# Tuning a minibinder against a molybdopterin converting factor

The target is the small subunit of molybdopterin converting factor from Actinomycetes: MSSPTTVTVRYWAAAKEAAGLAEEQVEAGTLADALAEARSRHGDRPRFEQVLGLCSVLIDGDPVGGRDPATVRLAEGARIELLPPFAGG

The starting binder is a helical miniprotein of 92 residues: SELERIVNVLASFLEPDAKKFLRILYEFYRGSPDFVEIMEFLYEQAQKLSPEEIRAKLEDFLLNLAKSEIKKPDYSEESREVMRKVIKKYSQ

Co-folded model of the target and the binder:
């Protein structure tokens, strides 16, 4: 009965450099699961975990804000945008 | 410049403290490719979304940035006070 929820994770600016790609598809039912998959794929890269933890998150353009990622459900085809702070030099 | 024009358009959606903060970011980061990339993304969103929707995205982004930027050593006390106001207003 259940189909996997496929979503897109898009990395901007320093997050793109930290992940090593601009976007990817992941199967995840919650934001927490999507971020866990991103960490699984890219967590060995320098700075990935640090940058990911600092990102502002938008889902289909809507801010997640301070909500618990485990409670944020993802619709099929959702787009998660990761917007990091700027490198200060 | 095109960046300045984009920043002015985005600022037009914001209340005064957030507008001030975005202009502080512009002055500090106007030479940064990362800043340009993110401003262009937000500008593209602004062309597709209602004013309320883009304001919400900008407020979320600026709150997240204020929490990070306030820790950096190179800002004036006046700029830090603007960041404190943004954090206070949008955190709760």
């Amino acid at each position: 009965m259940s189909s996997p929820t496929t979503v897109t994770v898009r990395y901007w600016a320093a997050a793109k450099e930290a992940a090593g790609l601009a976007e990817e598809q992941v199967e995840a039912g919650t934001l927490a699961d999507a971020l866990a998959e991103a960490r699984s794929r890219h967590g060995d890269r320098p700075r990935f975990e640090q940058v990911l933890g600092l990102c502002s998150v938008l889902i289909d353009g809507d801010p997640v804000g301070g909500r618990d990622p485990a409670t944020v459900r993802l619709a099929e085809g959702a787009r998660i945008e990761l917007l990091p702070p700027f490198a200060g030099g | 410049s095109e960046l300045e024009r984009i920043v002015n358009v985005l600022a037009s959606f914001l209340e005064p403290d957030a507008k001030k903060f975005l202009r502080i970011l512009y002055e500090f980061y106007r030479g940064s490719p990362d800043f340009v990339e993110i401003m262009e993304f937000l500008y593209e969103q602004a062309q597709k979304l209602s004013p309320e929707e883009i304001r919400a995205k900008l407020e979320d982004f600026l709150l997240n940035l204020a929490k990070s930027e306030i820790k950096k050593p190179d800002y004036s006390e006046e700029s830090r006070e603007v960041m404190r106001k943004v954090i206070k207003k949008y955190s709760q």

The site on the target centres on a strand surface carrying W12, S56, L58 and L83. Around it lie a helix bearing K16 and E17, a loop containing the acidic D60 and D62, and the C-terminal tail, which runs from P84 through F86 to G89.

All structures and outcomes here are computed predictions, and none is a measurement. Each step changes the current lead, meaning the best design so far, and is compared with it.

## 1. F28R

Problem: Does F28R improve binding to the target?

Solution: Yes, binding is predicted to improve. The starting binder cannot be placed reliably on the target, whereas this variant docks with R28, in helix 2, against target G89. Arginine may suit the exposed tip of the tail better than an oily ring, though there is no earlier pose for comparison. F28R is carried forward.

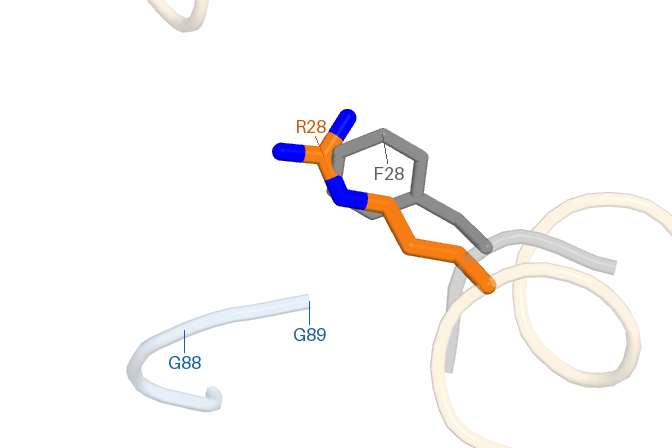
F28R near target G88 and G89, with the old side chain in gray, the new one in orange and target residues in blue. Each close-up shows one of several predicted models, with close polar atoms joined by dashes; the text follows the consensus of the predictions, so the two can differ.

## 2. I38Q

Problem: Would I38Q hurt the binder's grip on the target?

Solution: Yes, it is expected to weaken binding greatly. In helix 3, I38 rests against target W12 and F86, and with glutamine there the complex has no dependable pose. A polar amide is probably a poor partner for those two aromatic rings. I38 stays.

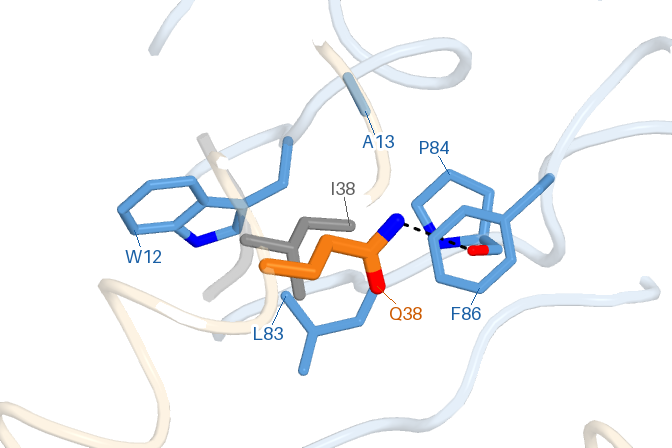
I38Q beside target W12, A13, L83 and F86.

## 3. K72E

Problem: Weaker or stronger: the binder with K72E?

Solution: Much weaker, by prediction. K72, in a binder loop, hydrogen bonds to the backbone of target F86, and the variant no longer docks convincingly. Lysine can donate a hydrogen bond to a backbone carbonyl and glutamate cannot, which may explain the loss. The change is dropped.

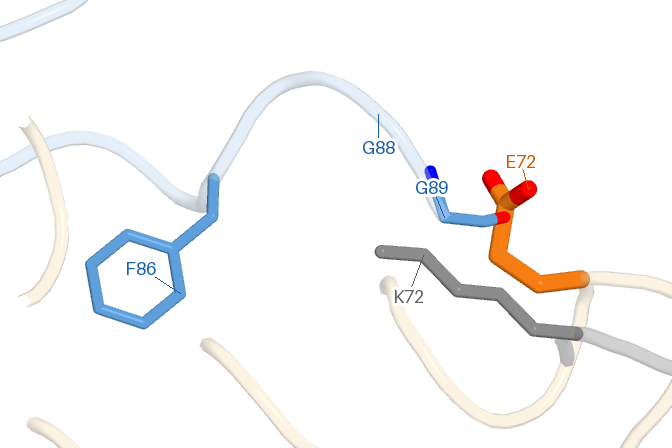
K72E near target F86, G88 and G89.

## 4. N64Y

Problem: Should N64Y go into the affinity-maturation round?

Solution: No; it seems to undermine modelled binding. N64, in helix 4, hydrogen bonds to the backbone of target L54 and touches S56. Tyrosine keeps both, adds a backbone bond to target C55 and spreads over L54, C55 and P85. However, binder E37 loses its bond to the backbone of target A13, suggesting that the larger ring shifts the binder. N64 stays.

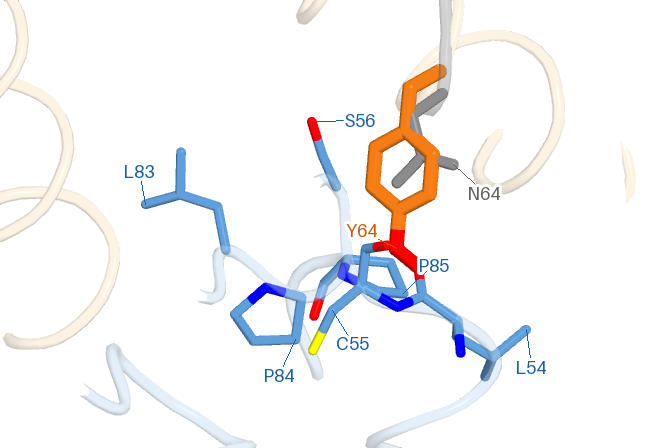
N64Y among target L54, C55, S56 and P85.

## 5. E53R

Problem: Is E53R deleterious to binding?

Solution: No; it is predicted to be advantageous. E53, in helix 4, makes no lasting contact with the target, while arginine forms a salt bridge with target D62. Binder K57 gives up its own bridge to D62 and settles against target L58, and binder N64 stops packing against S56. Offering a positive charge to an acidic loop is the likely benefit. E53R joins the current lead.

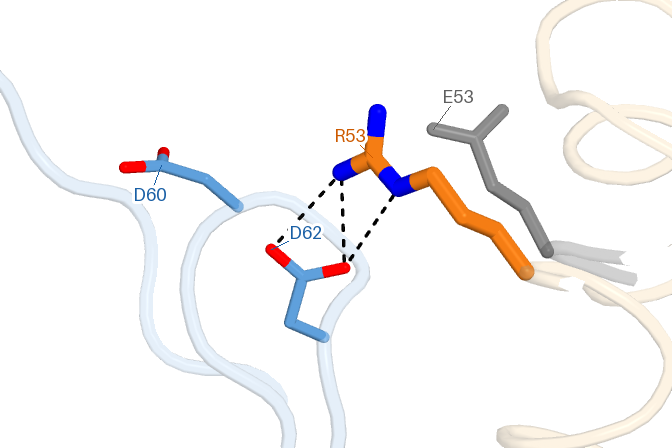
E53R near target D60 and D62.

## 6. K72E with R53 in place

Problem: What does K72E do to the affinity of the updated lead?

Solution: Computed affinity decreases. The lysine's hydrogen bonds to the backbone of target F86 and G88 give way to a simple contact with A87. Binder D34 gains contact with target F86, but R28 leaves G89. The complex keeps a pose this time, yet the tail again appears to prefer a hydrogen-bond donor. K72 stays.

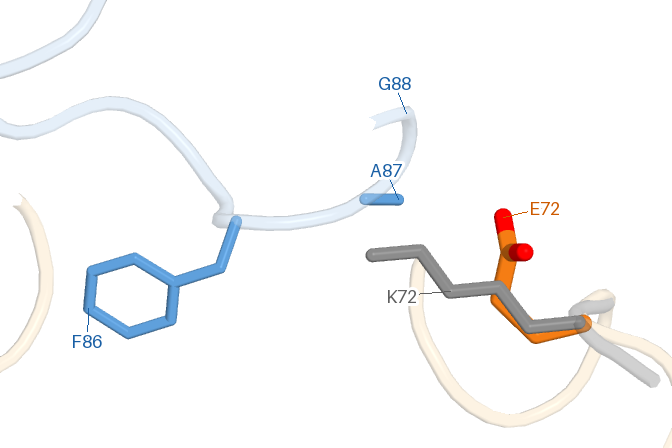
K72E beside target F86, A87 and G88.

## 7. F61A and E69Q

Problem: Do F61A and E69Q together improve binding?

Solution: No, they make predicted binding far worse. Both sit in helix 4, where F61 lies against target L83 and F86 and E69 only grazes F86. The double variant cannot be positioned with confidence. Losing the ring is a plausible cause, but this step cannot separate the two changes. Neither is kept.

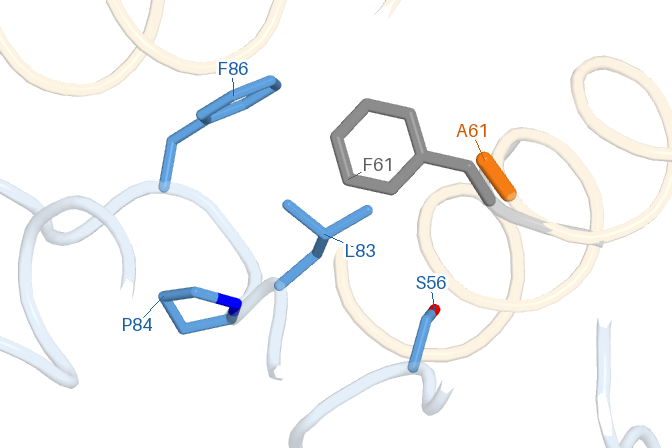
F61A near target S56, L83, P84 and F86.

## 8. F61S

Problem: Would F61S loosen the binder's hold on the target?

Solution: Yes, it is expected to weaken binding. Phenylalanine covers target L83 and F86, whereas serine only brushes S56 and L83. Serine seems too short to replace the lost packing with a useful contact of its own. The current lead is unchanged.

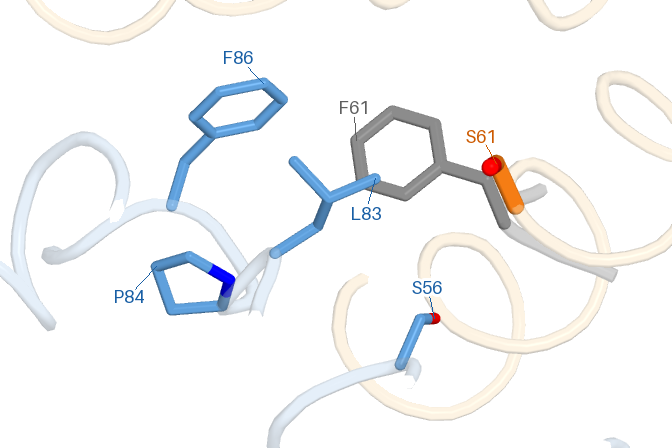
F61S beside target S56, L83, P84 and F86.

## 9. F61Y

Problem: Weaker or stronger: the binder with F61Y?

Solution: Stronger, in the prediction. Tyrosine preserves the ring's contacts with target L83 and F86 and adds a hydrogen bond to the backbone of P84. Gaining a polar contact without giving up packing plausibly helps in this version of the binder. F61Y is carried forward.

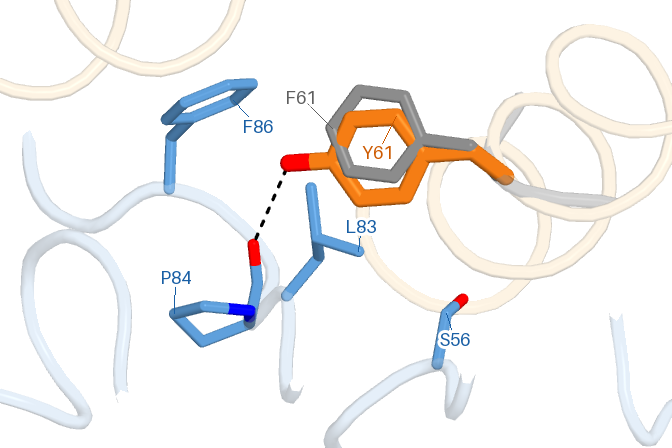
F61Y with target S56, L83, P84 and F86.

## 10. D60R

Problem: Should the binder change D60R go into the maturation round?

Solution: No; it seems to undermine computed binding severely. This helix 4 aspartate rests on target P63, and arginine extends the contact to G65. Elsewhere, binder Y29 and Y61 lose their bonds to the backbone of target G88 and P84, and binder I38 leaves target A13. The longer, oppositely charged side chain may push the binder out of register. The aspartate stays.

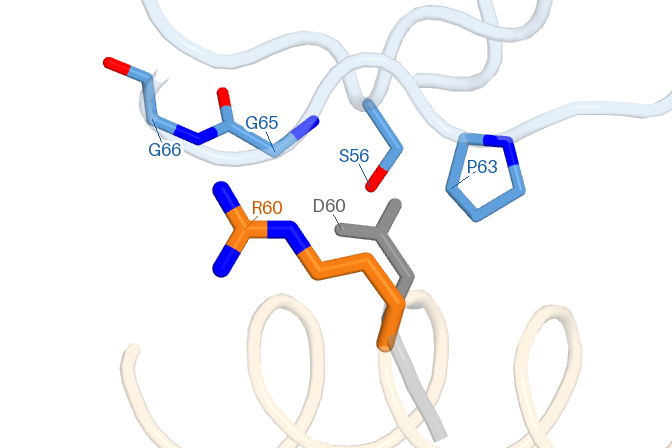
Binder D60R near target S56, P63, G65 and G66.

## 11. P51A and K57V

Problem: Is the pair P51A and K57V deleterious to binding?

Solution: No; it is predicted to be highly advantageous. Both positions are in helix 4, and neither proline nor alanine at 51 holds a target contact. K57 touches target L58 and G61 and hydrogen bonds to the G61 backbone, while valine keeps only L58.

The contacts alone do not explain the gain. Valine may be a better hydrophobic partner for leucine, or alanine may alter how the helix sits, but neither change is tested alone. Both join the current lead.

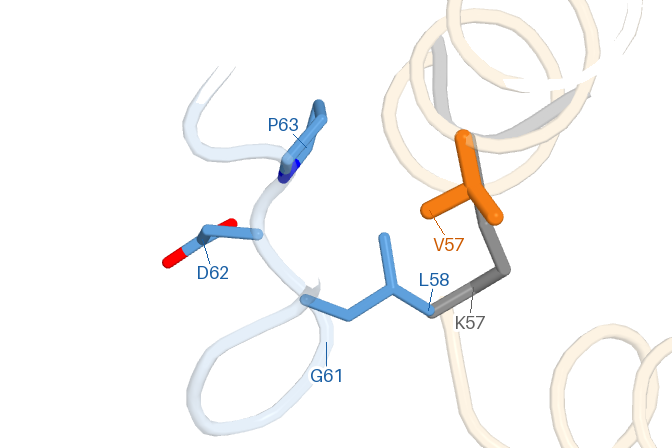
K57V beside target L58, G61, D62 and P63.

## 12. L65F

Problem: What effect does L65F have on affinity for the target?

Solution: Modelled affinity decreases. At this helix 4 position, both side chains lie against target P85 and F86. The variant even adds contacts, from binder D34 to target F86 and from binder I38 to target L83, so no lost interaction accounts for the result. The rigid ring may simply fit less comfortably. L65 stays.

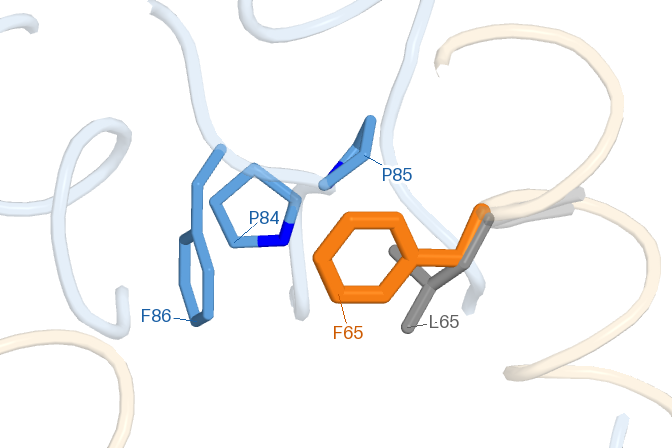
L65F near target P84, P85 and F86.

## 13. Y29N

Problem: Does Y29N improve binding to the target?

Solution: No, the prediction is roughly neutral. Y29, in helix 2, lines target F86, G88 and G89 and hydrogen bonds to the G88 backbone. Asparagine retains only F86. There may be compensation elsewhere: binder A56 meets target P63, binder K72 meets G88, and binder D34 moves away from the like-charged target E17. The current lead keeps Y29.

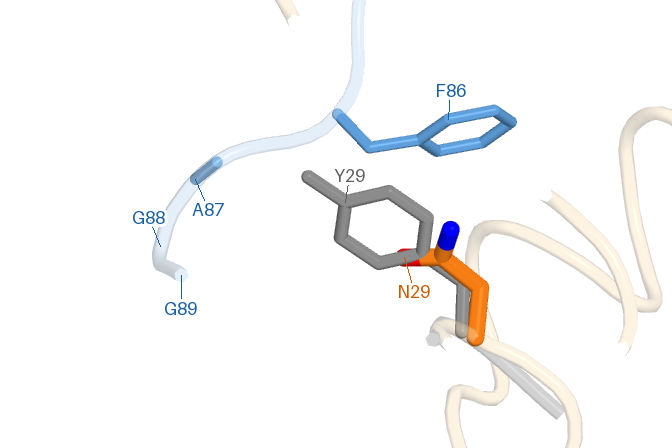
Y29N alongside target F86, A87, G88 and G89.

## 14. Y61N

Problem: Would Y61N hurt the binder's grip?

Solution: No, binding is expected to hold steady. In the current lead, Y61 touches target L83 and bonds to the P84 backbone. Asparagine trades both for a hydrogen bond to target S56, while binder N64 switches from bonding with that serine to resting against it. The new bond, which serine did not make in step 8, may offset the missing ring. Y61 stays.

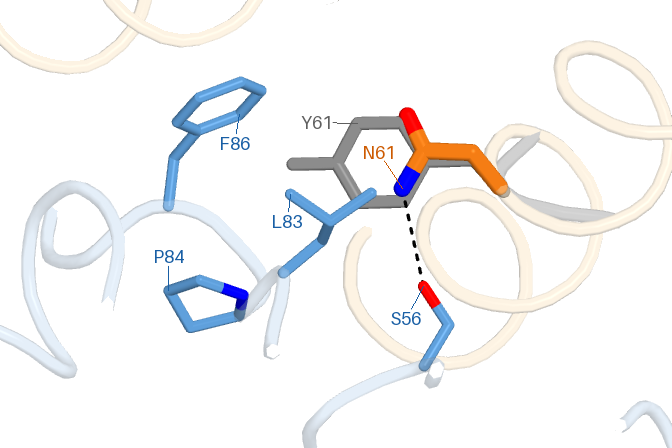
Y61N near target S56, L83, P84 and F86.

## 15. R53K

Problem: Weaker or stronger: the binder with R53K?

Solution: Neither, as computed. Lysine keeps the salt bridge with target D62 but lacks arginine's hydrogen bond to the backbone of target D60. Together with step 5, this suggests that the positive charge matters more than the extra bond. R53 stays.

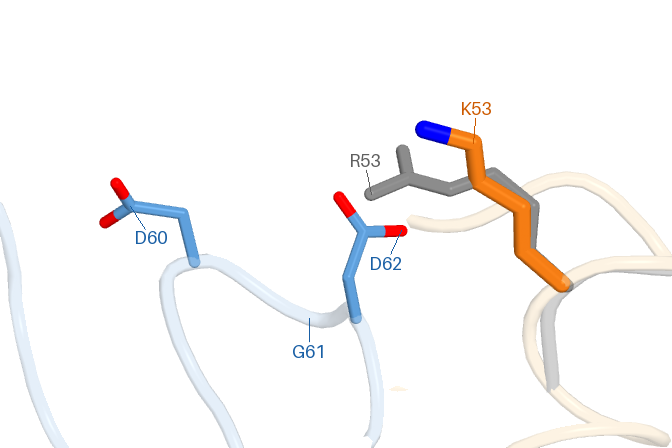
R53K beside target D60, G61 and D62.

## 16. Y61F

Problem: Should Y61F go into the maturation round?

Solution: It is optional; predicted binding seems unaffected. Removing the hydroxyl costs the bond to target P84, but phenylalanine touches F86 as well as L83. In step 9 tyrosine also reached F86, and in the current lead it does not, which may be why the two now come out even. The current lead retains Y61.

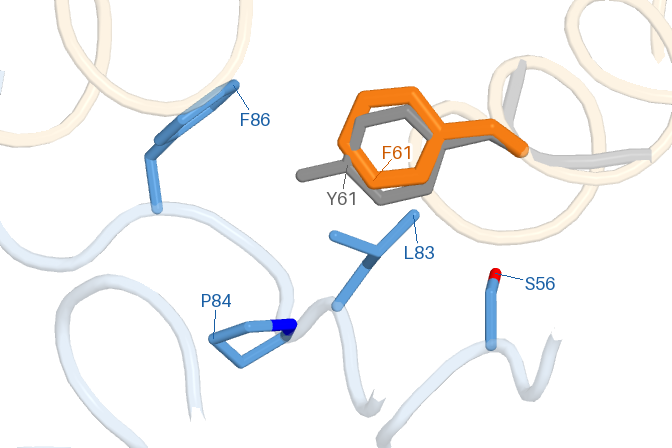
Y61F with target S56, L83, P84 and F86.

## 17. I38V and Y61W

Problem: Is combining I38V with Y61W deleterious to binding?

Solution: No, the pair is modelled as neutral. I38 contacts target W12, A13 and F86, while the smaller valine contacts L83 and F86. Tryptophan at binder position 61 loses the bond to target P84 but covers L83 and F86. Both positions still offer hydrophobic surface, which may be enough, although opposing effects could be cancelling. Neither change is kept.

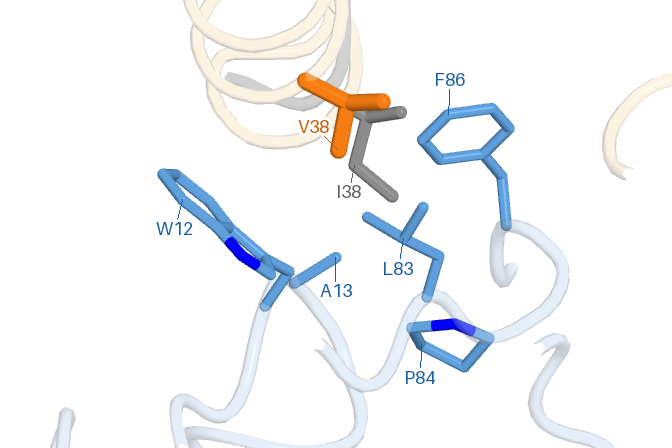
I38V among target W12, A13, L83 and F86.

## The resulting design

The best design overall comes from step 11 and carries F28R, P51A, E53R, K57V and F61Y. It is predicted to bind far better than the start, and its interface is modelled with confidence.

Its sequence is: SELERIVNVLASFLEPDAKKFLRILYERYRGSPDFVEIMEFLYEQAQKLSAERIRAVLEDYLLNLAKSEIKKPDYSEESREVMRKVIKKYSQ

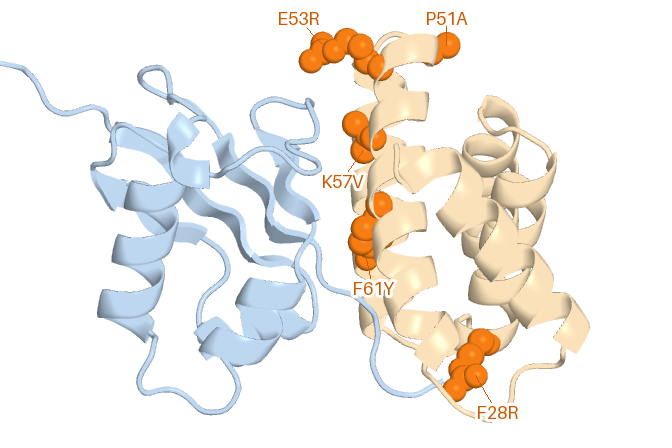
The whole final complex, with the target in pale blue, the binder in pale orange and side chains that differ from the start as orange spheres.

## What this target wants from a binder

The predictions favor a hydrophobic centre over target W12, L58, L83, P85 and F86, supplied by binder F35, I38, F41, V57, Y61 and L65. Position 38 does well with a branched nonpolar side chain, and 65 prefers leucine to phenylalanine. Position 61 accepts an aromatic ring, or an asparagine that bonds to target S56. Valine at 57 is favored together with alanine at 51, though their separate contributions are unknown.

Around that centre, the predictions favor arginine or lysine at binder position 53, facing target D62, and asparagine at 64, beside target L54 and S56. Along the target's tail, they favor lysine at binder position 72 for backbone hydrogen bonding and arginine over phenylalanine at 28, while 29 tolerates tyrosine or asparagine.

The binder changes to avoid are glutamine at 38, glutamate at 72, serine at 61, the F61A and E69Q pair, and the bulkier replacements D60R, N64Y and L65F. Those three each add contacts and still lower predicted binding, so an added contact is best judged alongside the fit of the whole interface.